# Designing a minibinder for D-alanyl-D-alanine dipeptidase

A cysteine sits on a helix of bacterial D-alanyl-D-alanine dipeptidase, with a methionine nearby and polar side chains around it. This surface, with the adjoining strand and loops, is the site for a 93-residue helical minibinder.

Target sequence: MQNITTRGIPKAGLPDGFVYIDELIPDCIIDAKYAGTDNLFGRTIAGYNQPLVVMTKEVAEGCIKAAEIFRKKGYLMKFFDSYRPQRAVDDFVKWGKDLQDERRKPIHYPNEEKQSMFEKGYIDKLSGHTRGCAVDLTLVNMKTWQEIDAGSIFDFMDARSNHGAAGLTKEQEDNRKLLMNVMCSCGFIPYQYEWWHYIIQPEPYPETYFDFPVE

Starting binder: DRADERLRDLFRRFLREFLPDEDDVRDALELQDELGNPFSGMFSFLDENNFFDDPDLDEDERERRREDFDEAFDRLLAEYWEIMEESGRLRRR

Predicted starting complex, target first:
């Protein structure tokens, strides 16, 4: 029996140490943002050849534990990204240098200047995603099928997305804390500036930046 | 090294806010060392001891405990990131 994507295309296979998370957590929701156009960039990104989320085994193991806990609480995990090929990070840099392309500014960075993206660390030439230590996610309520309200969307480049951000409602704070407490109990640490971003500790490949496509 | 001592002291101070028995604080820190991750070790210890689902607490008391923990954990994280940044251990996304 073939492993077929939701688009009916066979998965291409992975190097040792990597897995397709939808095969290990069948009830997770895959929203591979960089394989489509509804993202920070407004276009598909190099290296995301299929709408899949690939993880190192270590990140996947943490997510399997987290999924069980979230399921008992009435939530499913929704993954936006995890392993990110180096060619994709290079394409992020290319986008950052294309100063005429502001099509997503009103949605993802209304209060930021594109020129400062590198300085503020929103775009960088190297990424923990490319080392296989990171996962970007949210939660979906099993009864309503709605994402939790975390106070900002994925890839909202603003201080509002920081842990501890001012001006969040009680519900938004509680939702971020639910996500954080479970992920931290499952081997992850939070990233200070992005409520959706979690990092496995210890890292399995702390000095390696992989460049195979998601397919 | 100095960053490791600062982190150990940080988690010890935090655990003392919630665990009155010093043997429990020590055991939680040892589990943290065994797992190589301070957060999962701490949460694993608290879970094993029913910290959040303590049958001796009523629902209002459990909710207050969760709220107190969450508030203190926010302060822990702020100091954790400060230590990691100052020691050169904070890696970018």
């Amino acid at each position: 029996m073939q492993n077929i994507t939701t688009r009916g295309i066979p998965k291409a296979g992975l190097p040792d140490g990597f897995v397709y998370i939808d095969e290990l957590i069948p009830d997770c929701i895959i929203d591979a943002k960089y394989a489509g156009t509804d993202n920070l960039f407004g276009r598909t990104i190099a290296g995301y050849n299929q709408p899949l989320v690939v993880m190192t085994k270590e990140v996947a193991e943490g997510c399997i534990k987290a999924a069980e806990i979230f399921r008992k609480k009435g939530y499913l995990m929704k993954f936006f990204d995890s392993y990110r090929p180096q060619r994709a990070v290079d394409d992020f840099v290319k986008w950052g240098k294309d100063l005429q392309d502001e099509r997503r500014k009103p949605i993802h960075y209304p209060n930021e200047e594109k020129q400062s993206m590198f300085e503020k660390g929103y775009i960088d030439k190297l990424s923990g995603h490319t080392r296989g230590c990171a996962v970007d996610l949210t939660l979906v309520n099993m009864k309503t099928w709605q994402e939790i309200d975390a106070g900002s969307i994925f890839d909202f480049m603003d201080a509002r997305s920081n842990h501890g951000a001012a001006g969040l409602t009680k519900e938004q704070e509680d939702n971020r804390k639910l996500l954080m407490n479970v992920m931290c109990s499952c081997g992850f640490i939070p990233y200070q500036y992005e409520w959706w971003h979690y990092i496995i500790q210890p890292e399995p490949y702390p000095e390696t930046y992989f460049d195979f496509p998601v397919e | 090294d100095r960053a490791d001592e600062r982190l150990r002291d940080l988690f010890r101070r935090f655990l003392r806010e919630f665990l009155p028995d010093e043997d429990d604080v020590r055991d939680a820190l040892e589990l943290q060392d065994e797992l190589g991750n301070p957060f999962s070790g701490m949460f694993s210890f608290l879970d094993e001891n029913n910290f959040f689902d303590d049958p001796d607490l009523d629902e209002d008391e459990r909710e207050r405990r969760r709220e107190d923990f969450d508030e203190a954990f926010d302060r822990l994280l702020a100091e954790y990131w400060e230590i990691m940044e100052e020691s050169g251990r904070l890696r970018r996304r």

Every structure and outcome here is a computational prediction for the interface, with nothing measured. Each variant makes one or two swaps in the incumbent, the best binder so far, and is compared with it.

## Helices 3 and 4 and the flanking loops

Problem: What does D70→E + R91→W do, changing helix 4 and the binder's tail together?

Solution: Predicted affinity falls. D70 lies against the target's K177 and hydrogen-bonds to its N181, while the longer glutamate only grazes K177. Tryptophan trades R91's hydrogen bonds to target Y209 and the P206 backbone for contact with Y193, and binder R93 loses touch with target Y191. Either swap could be responsible.

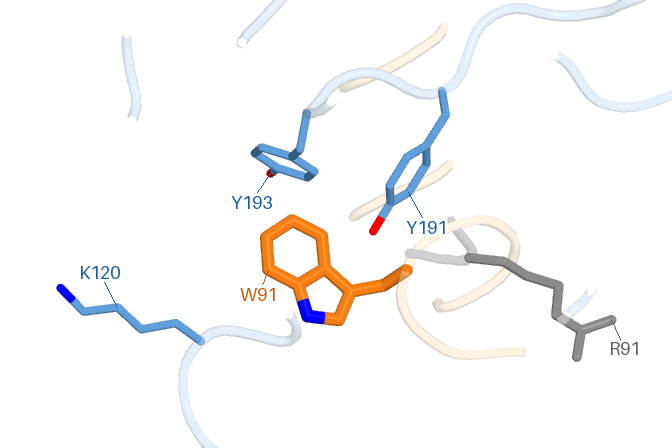
R91→W near target K120, Y191 and Y193, with the old binder laid onto the new pose (old side chain gray, new orange, target blue). Dashes in these pictures mark polar contacts in a single prediction; the text counts only contacts that most of the models share.

Problem: How does F39→Y + F43→L fare, in a binder loop and helix 3?

Solution: The modelled interface deteriorates sharply, and the binder can no longer be placed reliably. In the incumbent, F39 rests against target C184 and I189, and F43 covers N181, C184 and S185. An added hydroxyl may suit that greasy spot poorly, or branched leucine may fit badly, but the pair cannot tell us which.

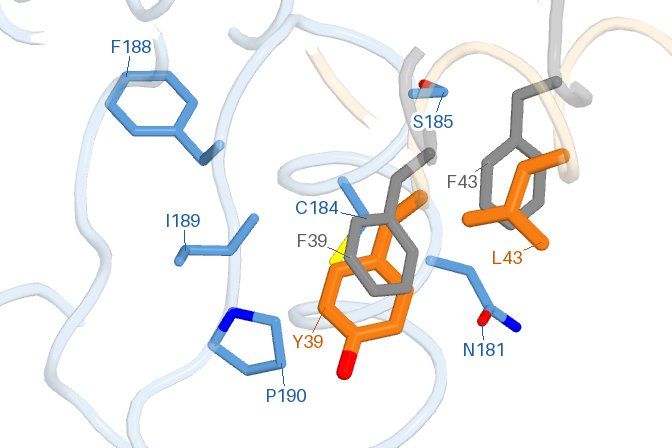
F39→Y + F43→L around target N181, C184, S185 and I189.

Problem: What about R92→H, in the tail?

Solution: Predicted affinity holds steady, so the incumbent stays. The salt bridge to target D124 becomes a hydrogen bond, histidine also touches L126, and binder R93 gains contact with target Y122. A full positive charge seems optional here.

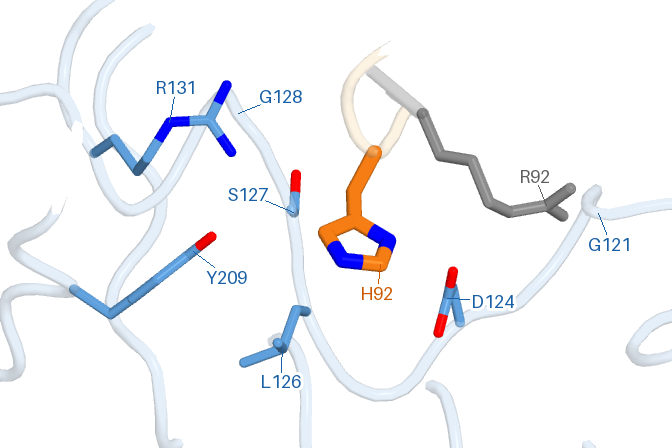
R92→H beside target D124, L126 and R131.

Problem: What happens with D70→S + W81→M, both in helix 4?

Solution: The pair is predicted to impair binding severely, leaving no trustworthy pose. W81 normally spreads its rings against target H163, P190 and Q192, a broad surface that methionine would struggle to supply. Serine may also be too short to keep D70's bond to target N181.

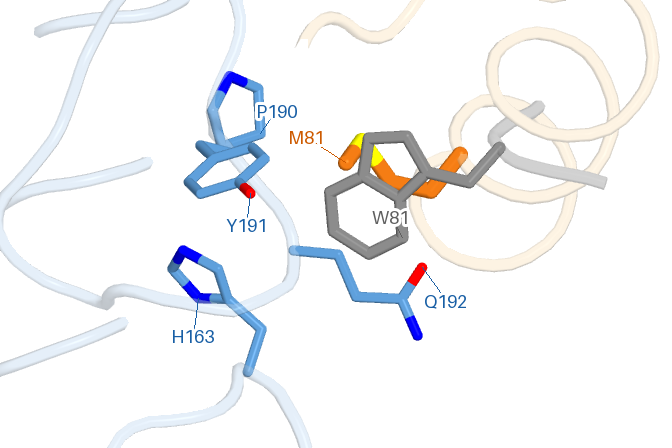
W81→M near target H163, P190, Y191 and Q192.

Problem: Where does N37→D + D70→A lead, in a loop and helix 4?

Solution: The modelled interface deteriorates. N37 hydrogen-bonds to the backbone of target G187 and leans against G187 and Q201, whereas aspartate merely brushes Q201. Alanine touches target N181 but cannot hydrogen-bond through its side chain. Both positions lose a polar link, so neither can be singled out.

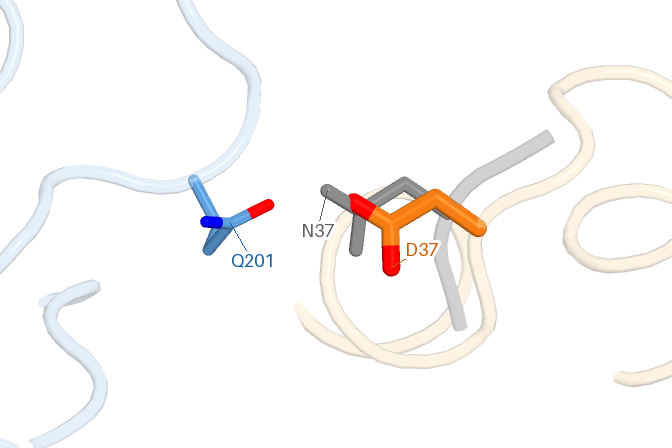
N37→D near target Q201, with the old binder laid onto the new pose.

Problem: What does F43→M do in helix 3?

Solution: The modelled interface is about as good as before, and the incumbent stands. Methionine keeps the contacts with target N181 and S185, though not with C184. A flexible hydrophobic chain can apparently stand in for this ring.

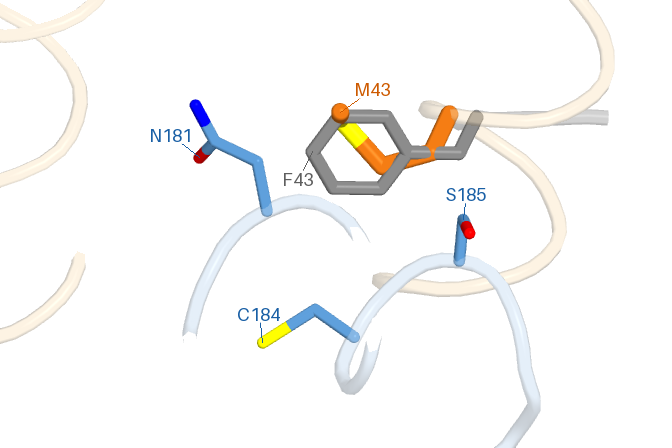
F43→M against target N181, C184 and S185.

## The tail and the far end of helix 4

Problem: How does the tail respond to R91→L + R93→G?

Solution: Predicted affinity barely moves, and neither swap is kept. Leucine gives up R91's hydrogen bonds to settle against target I189 and I199. Glycine keeps a backbone bond to target S127 but loses R93's salt bridge with E194, its contact with Y191 and its bonds to Y122 and G128. Removing both arginines also ends close approaches to the target's positive R131 and R84, which may offset those losses.

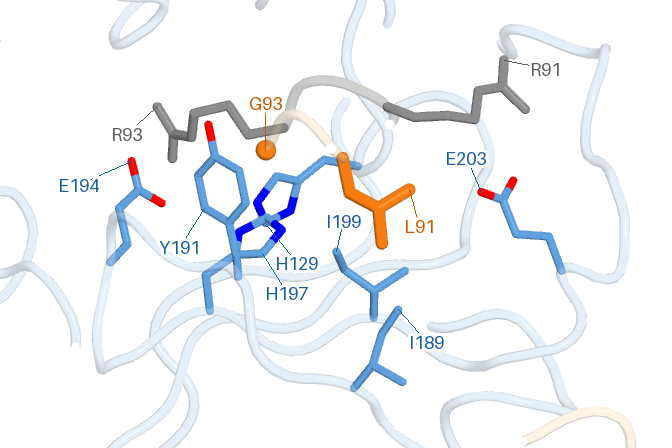
R91→L + R93→G near target I189, Y191, E194 and I199.

Problem: What comes of W81→L + R92→H?

Solution: Predicted affinity drops steeply, and the pose becomes uncertain. R92→H alone was neutral, which points to W81→L. Leucine probably cannot cover the target's H163, P190 and Q192 as tryptophan does, a reading that also fits the variant carrying methionine there.

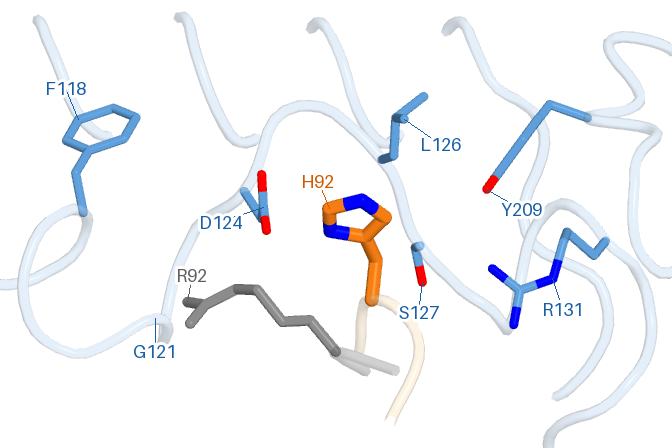
R92→H near target D124, L126 and R131.

Problem: What is the effect of Y80→W in helix 4?

Solution: The modelled interface improves greatly, and this variant becomes the incumbent. Tyrosine only skims target I189, while the larger tryptophan sits against it. Binder P38 now reaches I189 too, and binder F73 reaches target C184, although N37 loses its bond to the target's G187 backbone. The likely gain is a more completely covered hydrophobic patch.

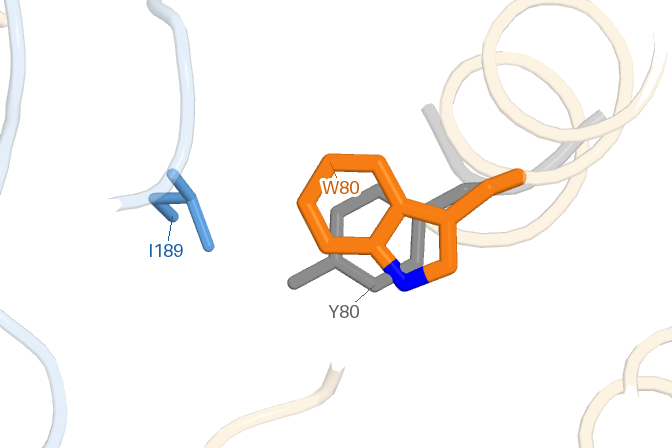
Y80→W beside target I189.

Problem: With W80 in place, what does D70→N + R92→T do?

Solution: Predicted affinity rises, and both swaps join the incumbent. Asparagine keeps the hydrogen bond to target N181 and restores a contact with K177 that D70 lacks in the W80 design. Threonine gives up the salt bridge to target D124 and finds no lasting partner, while binder R93 sits less snugly against target E194. The contacts make N70 the more plausible contributor, but neither swap is tested alone.

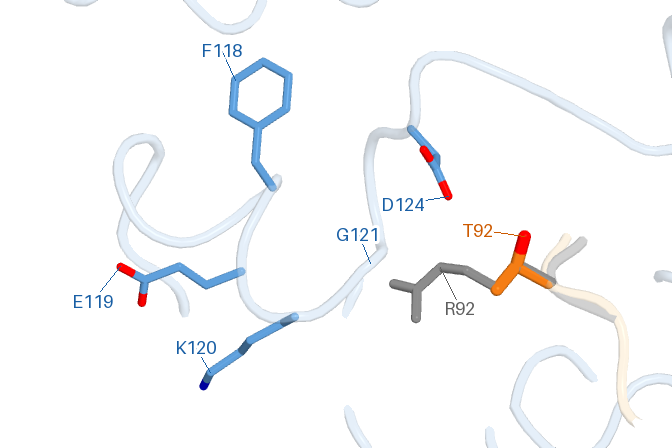
R92→T near target K120, G121 and D124.

## The tail and the binder's periphery

Problem: What follows from E48→D + R91→P, in helix 3 and the tail?

Solution: Predicted affinity is essentially unchanged. Neither acid at position 48 engages the target. In this incumbent, R91 forms a salt bridge with target E203 and bonds to the P206 backbone, but crowds the like-charged R131. Proline instead nestles against target I189 and I199, and binder T92 gains a hydrogen bond to R131. The incumbent stays.

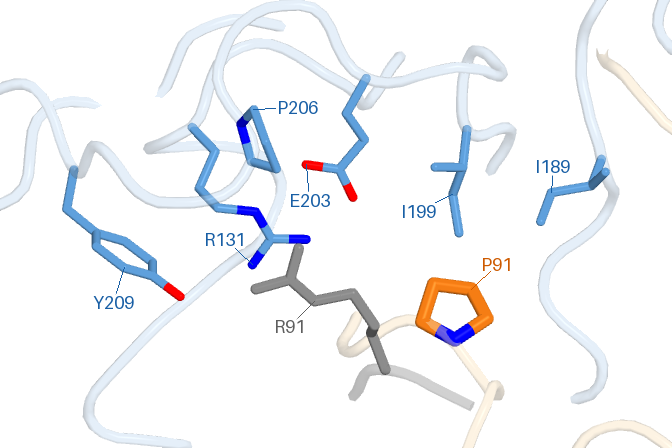
R91→P among target R131, I189, I199 and E203.

Problem: What does E48→D do alone?

Solution: The modelled interface neither improves nor deteriorates. The swap shortens a side chain that has no regular target partner and preserves its charge, so the incumbent is retained.

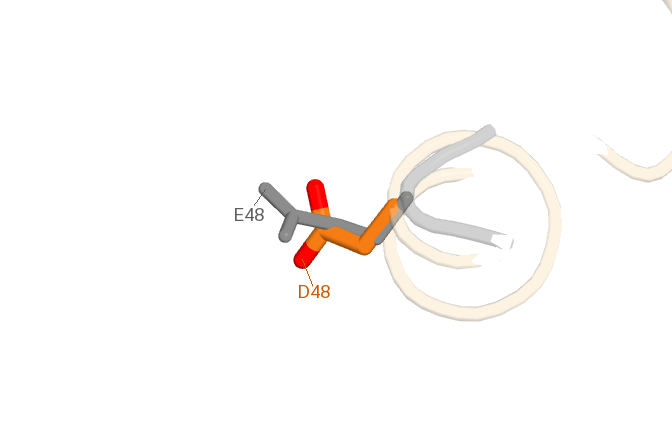
E48→D, with no target residue close enough to draw.

Problem: And R91→P alone?

Solution: Predicted affinity again stays level, and the swap is not adopted. Proline meets target I189 and I199, binder T92 bonds to target R131, and the backbone of binder R93 bonds to target H197. These gains seem to balance the arginine's lost polar contacts.

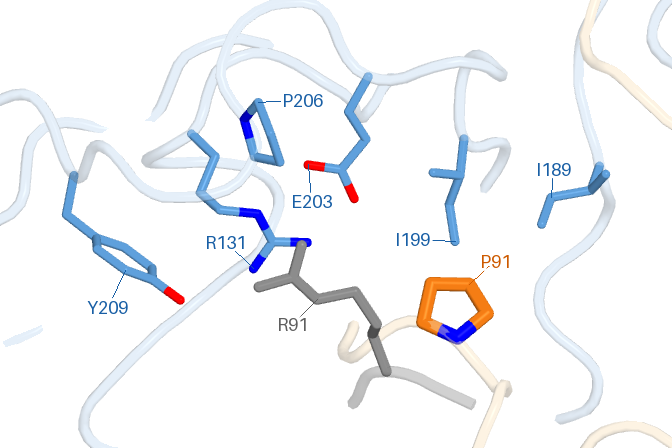
R91→P near target R131, I189, I199 and P206.

Problem: How does D58→S, in a binder loop, compare?

Solution: It is predicted to leave binding much as it is, so the incumbent remains. Neither aspartate nor serine makes lasting contact with the target, which probably explains why the lost charge matters so little.

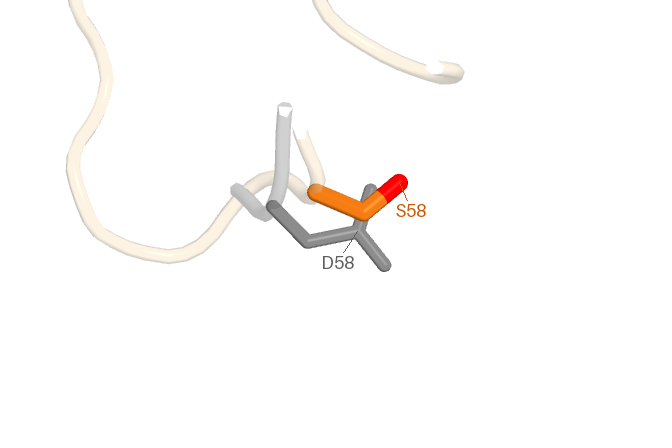
D58→S, with no target residue near enough to show.

## Helix 2 and the body of helix 4

Problem: What does Q32→G + E67→D do, in helices 2 and 4?

Solution: The modelled interface deteriorates badly. Position 32 has no steady target partner either way. E67 scarcely reaches target K170, while aspartate forms a salt bridge with it but approaches the negative D174.

Contacts shift elsewhere too. Binder N37 bonds to the target backbone at G187 and F188, and binder S40 at C184. Meanwhile N37 lies less closely against G187, binder P38 leaves target I189, and binder F73 leaves C184. The new polar links apparently fail to repay the lost packing.

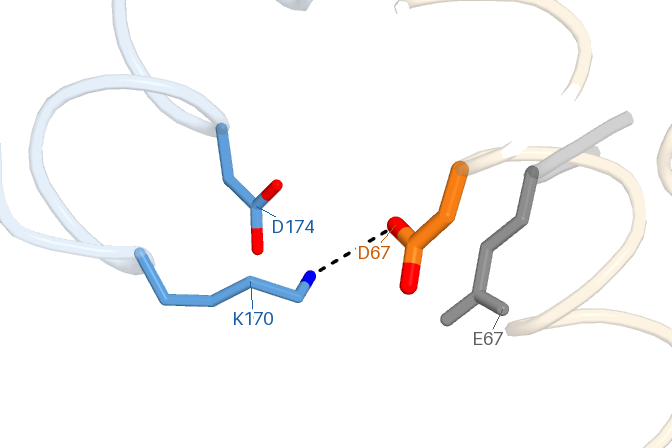
E67→D near target K170 and D174.

Problem: How does L77→M fare in helix 4?

Solution: This single swap is predicted to impair binding heavily. Leucine spans target M180 and P190, but methionine retains only P190, and binder F43 loses contact with target N181. Both side chains are hydrophobic, so leucine's branched shape is probably what matters.

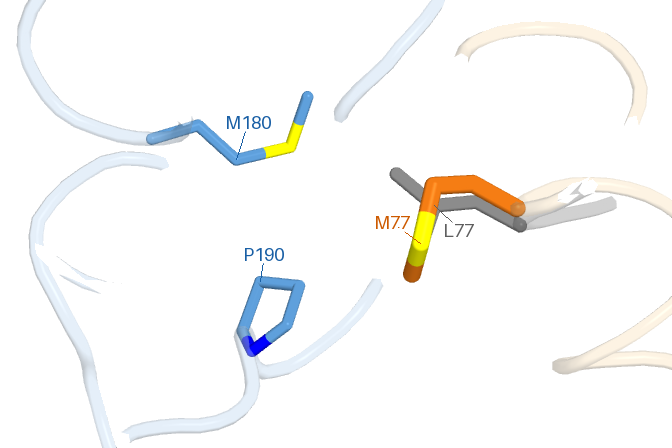
L77→M beside target M180 and P190.

Problem: What does E67→D do by itself?

Solution: Predicted affinity shows no real change, and the incumbent holds. The salt bridge to target K170 reappears, perhaps cancelled by repulsion from D174. This points to Q32→G as the source of the earlier loss. Glycine tends to destabilize helices, and may disturb helix 2 and the loop after it.

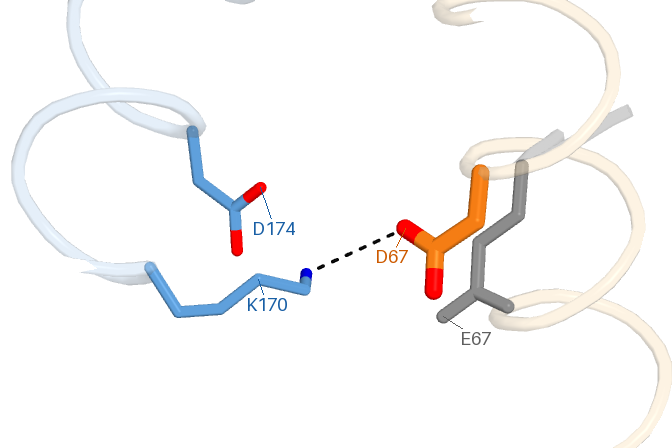
E67→D alongside target K170 and D174.

## What this target wants

The best design carries D70→N + Y80→W + R92→T. Its modelled interface is confidently placed and far better than the starting one.

Final binder: DRADERLRDLFRRFLREFLPDEDDVRDALELQDELGNPFSGMFSFLDENNFFDDPDLDEDERERRREDFNEAFDRLLAEWWEIMEESGRLRTR

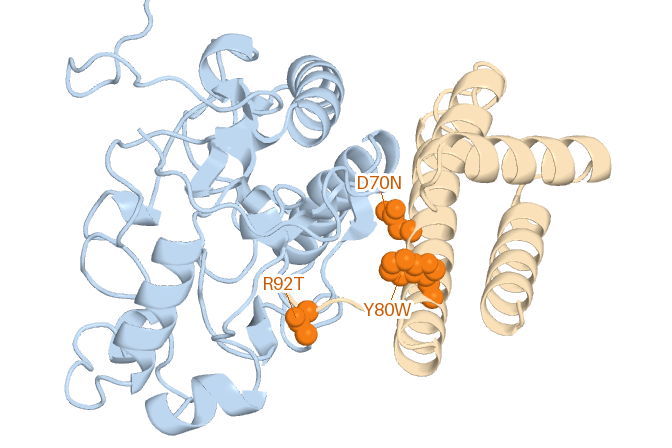
The whole final complex, target pale blue and binder pale orange, with side chains that differ from the start as orange spheres.

The predictions favor close hydrophobic cover of the target's M180, C184, I189 and P190. On the binder, that means tryptophan at 80 against I189, leucine at 77 across M180 and P190, and tryptophan at 81 against H163, P190 and Q192. P38, F39 and F73 complete the cover, and position 43 accepts phenylalanine or methionine.

At the polar rim, the favored design has asparagine at binder position 70 bonding to target N181, D74 paired with target K177, and N37 beside target G187 and Q201. The tail is more forgiving: position 91 tolerates proline, and its salt bridges appear replaceable. The swaps at 48, 58 and 67 gain nothing.

The predictions argue against methionine at 77, smaller side chains at 81 and, by inference, glycine at 32. The pairs F39→Y + F43→L, D70→E + R91→W and N37→D + D70→A are also best avoided, though the individual culprits remain unresolved.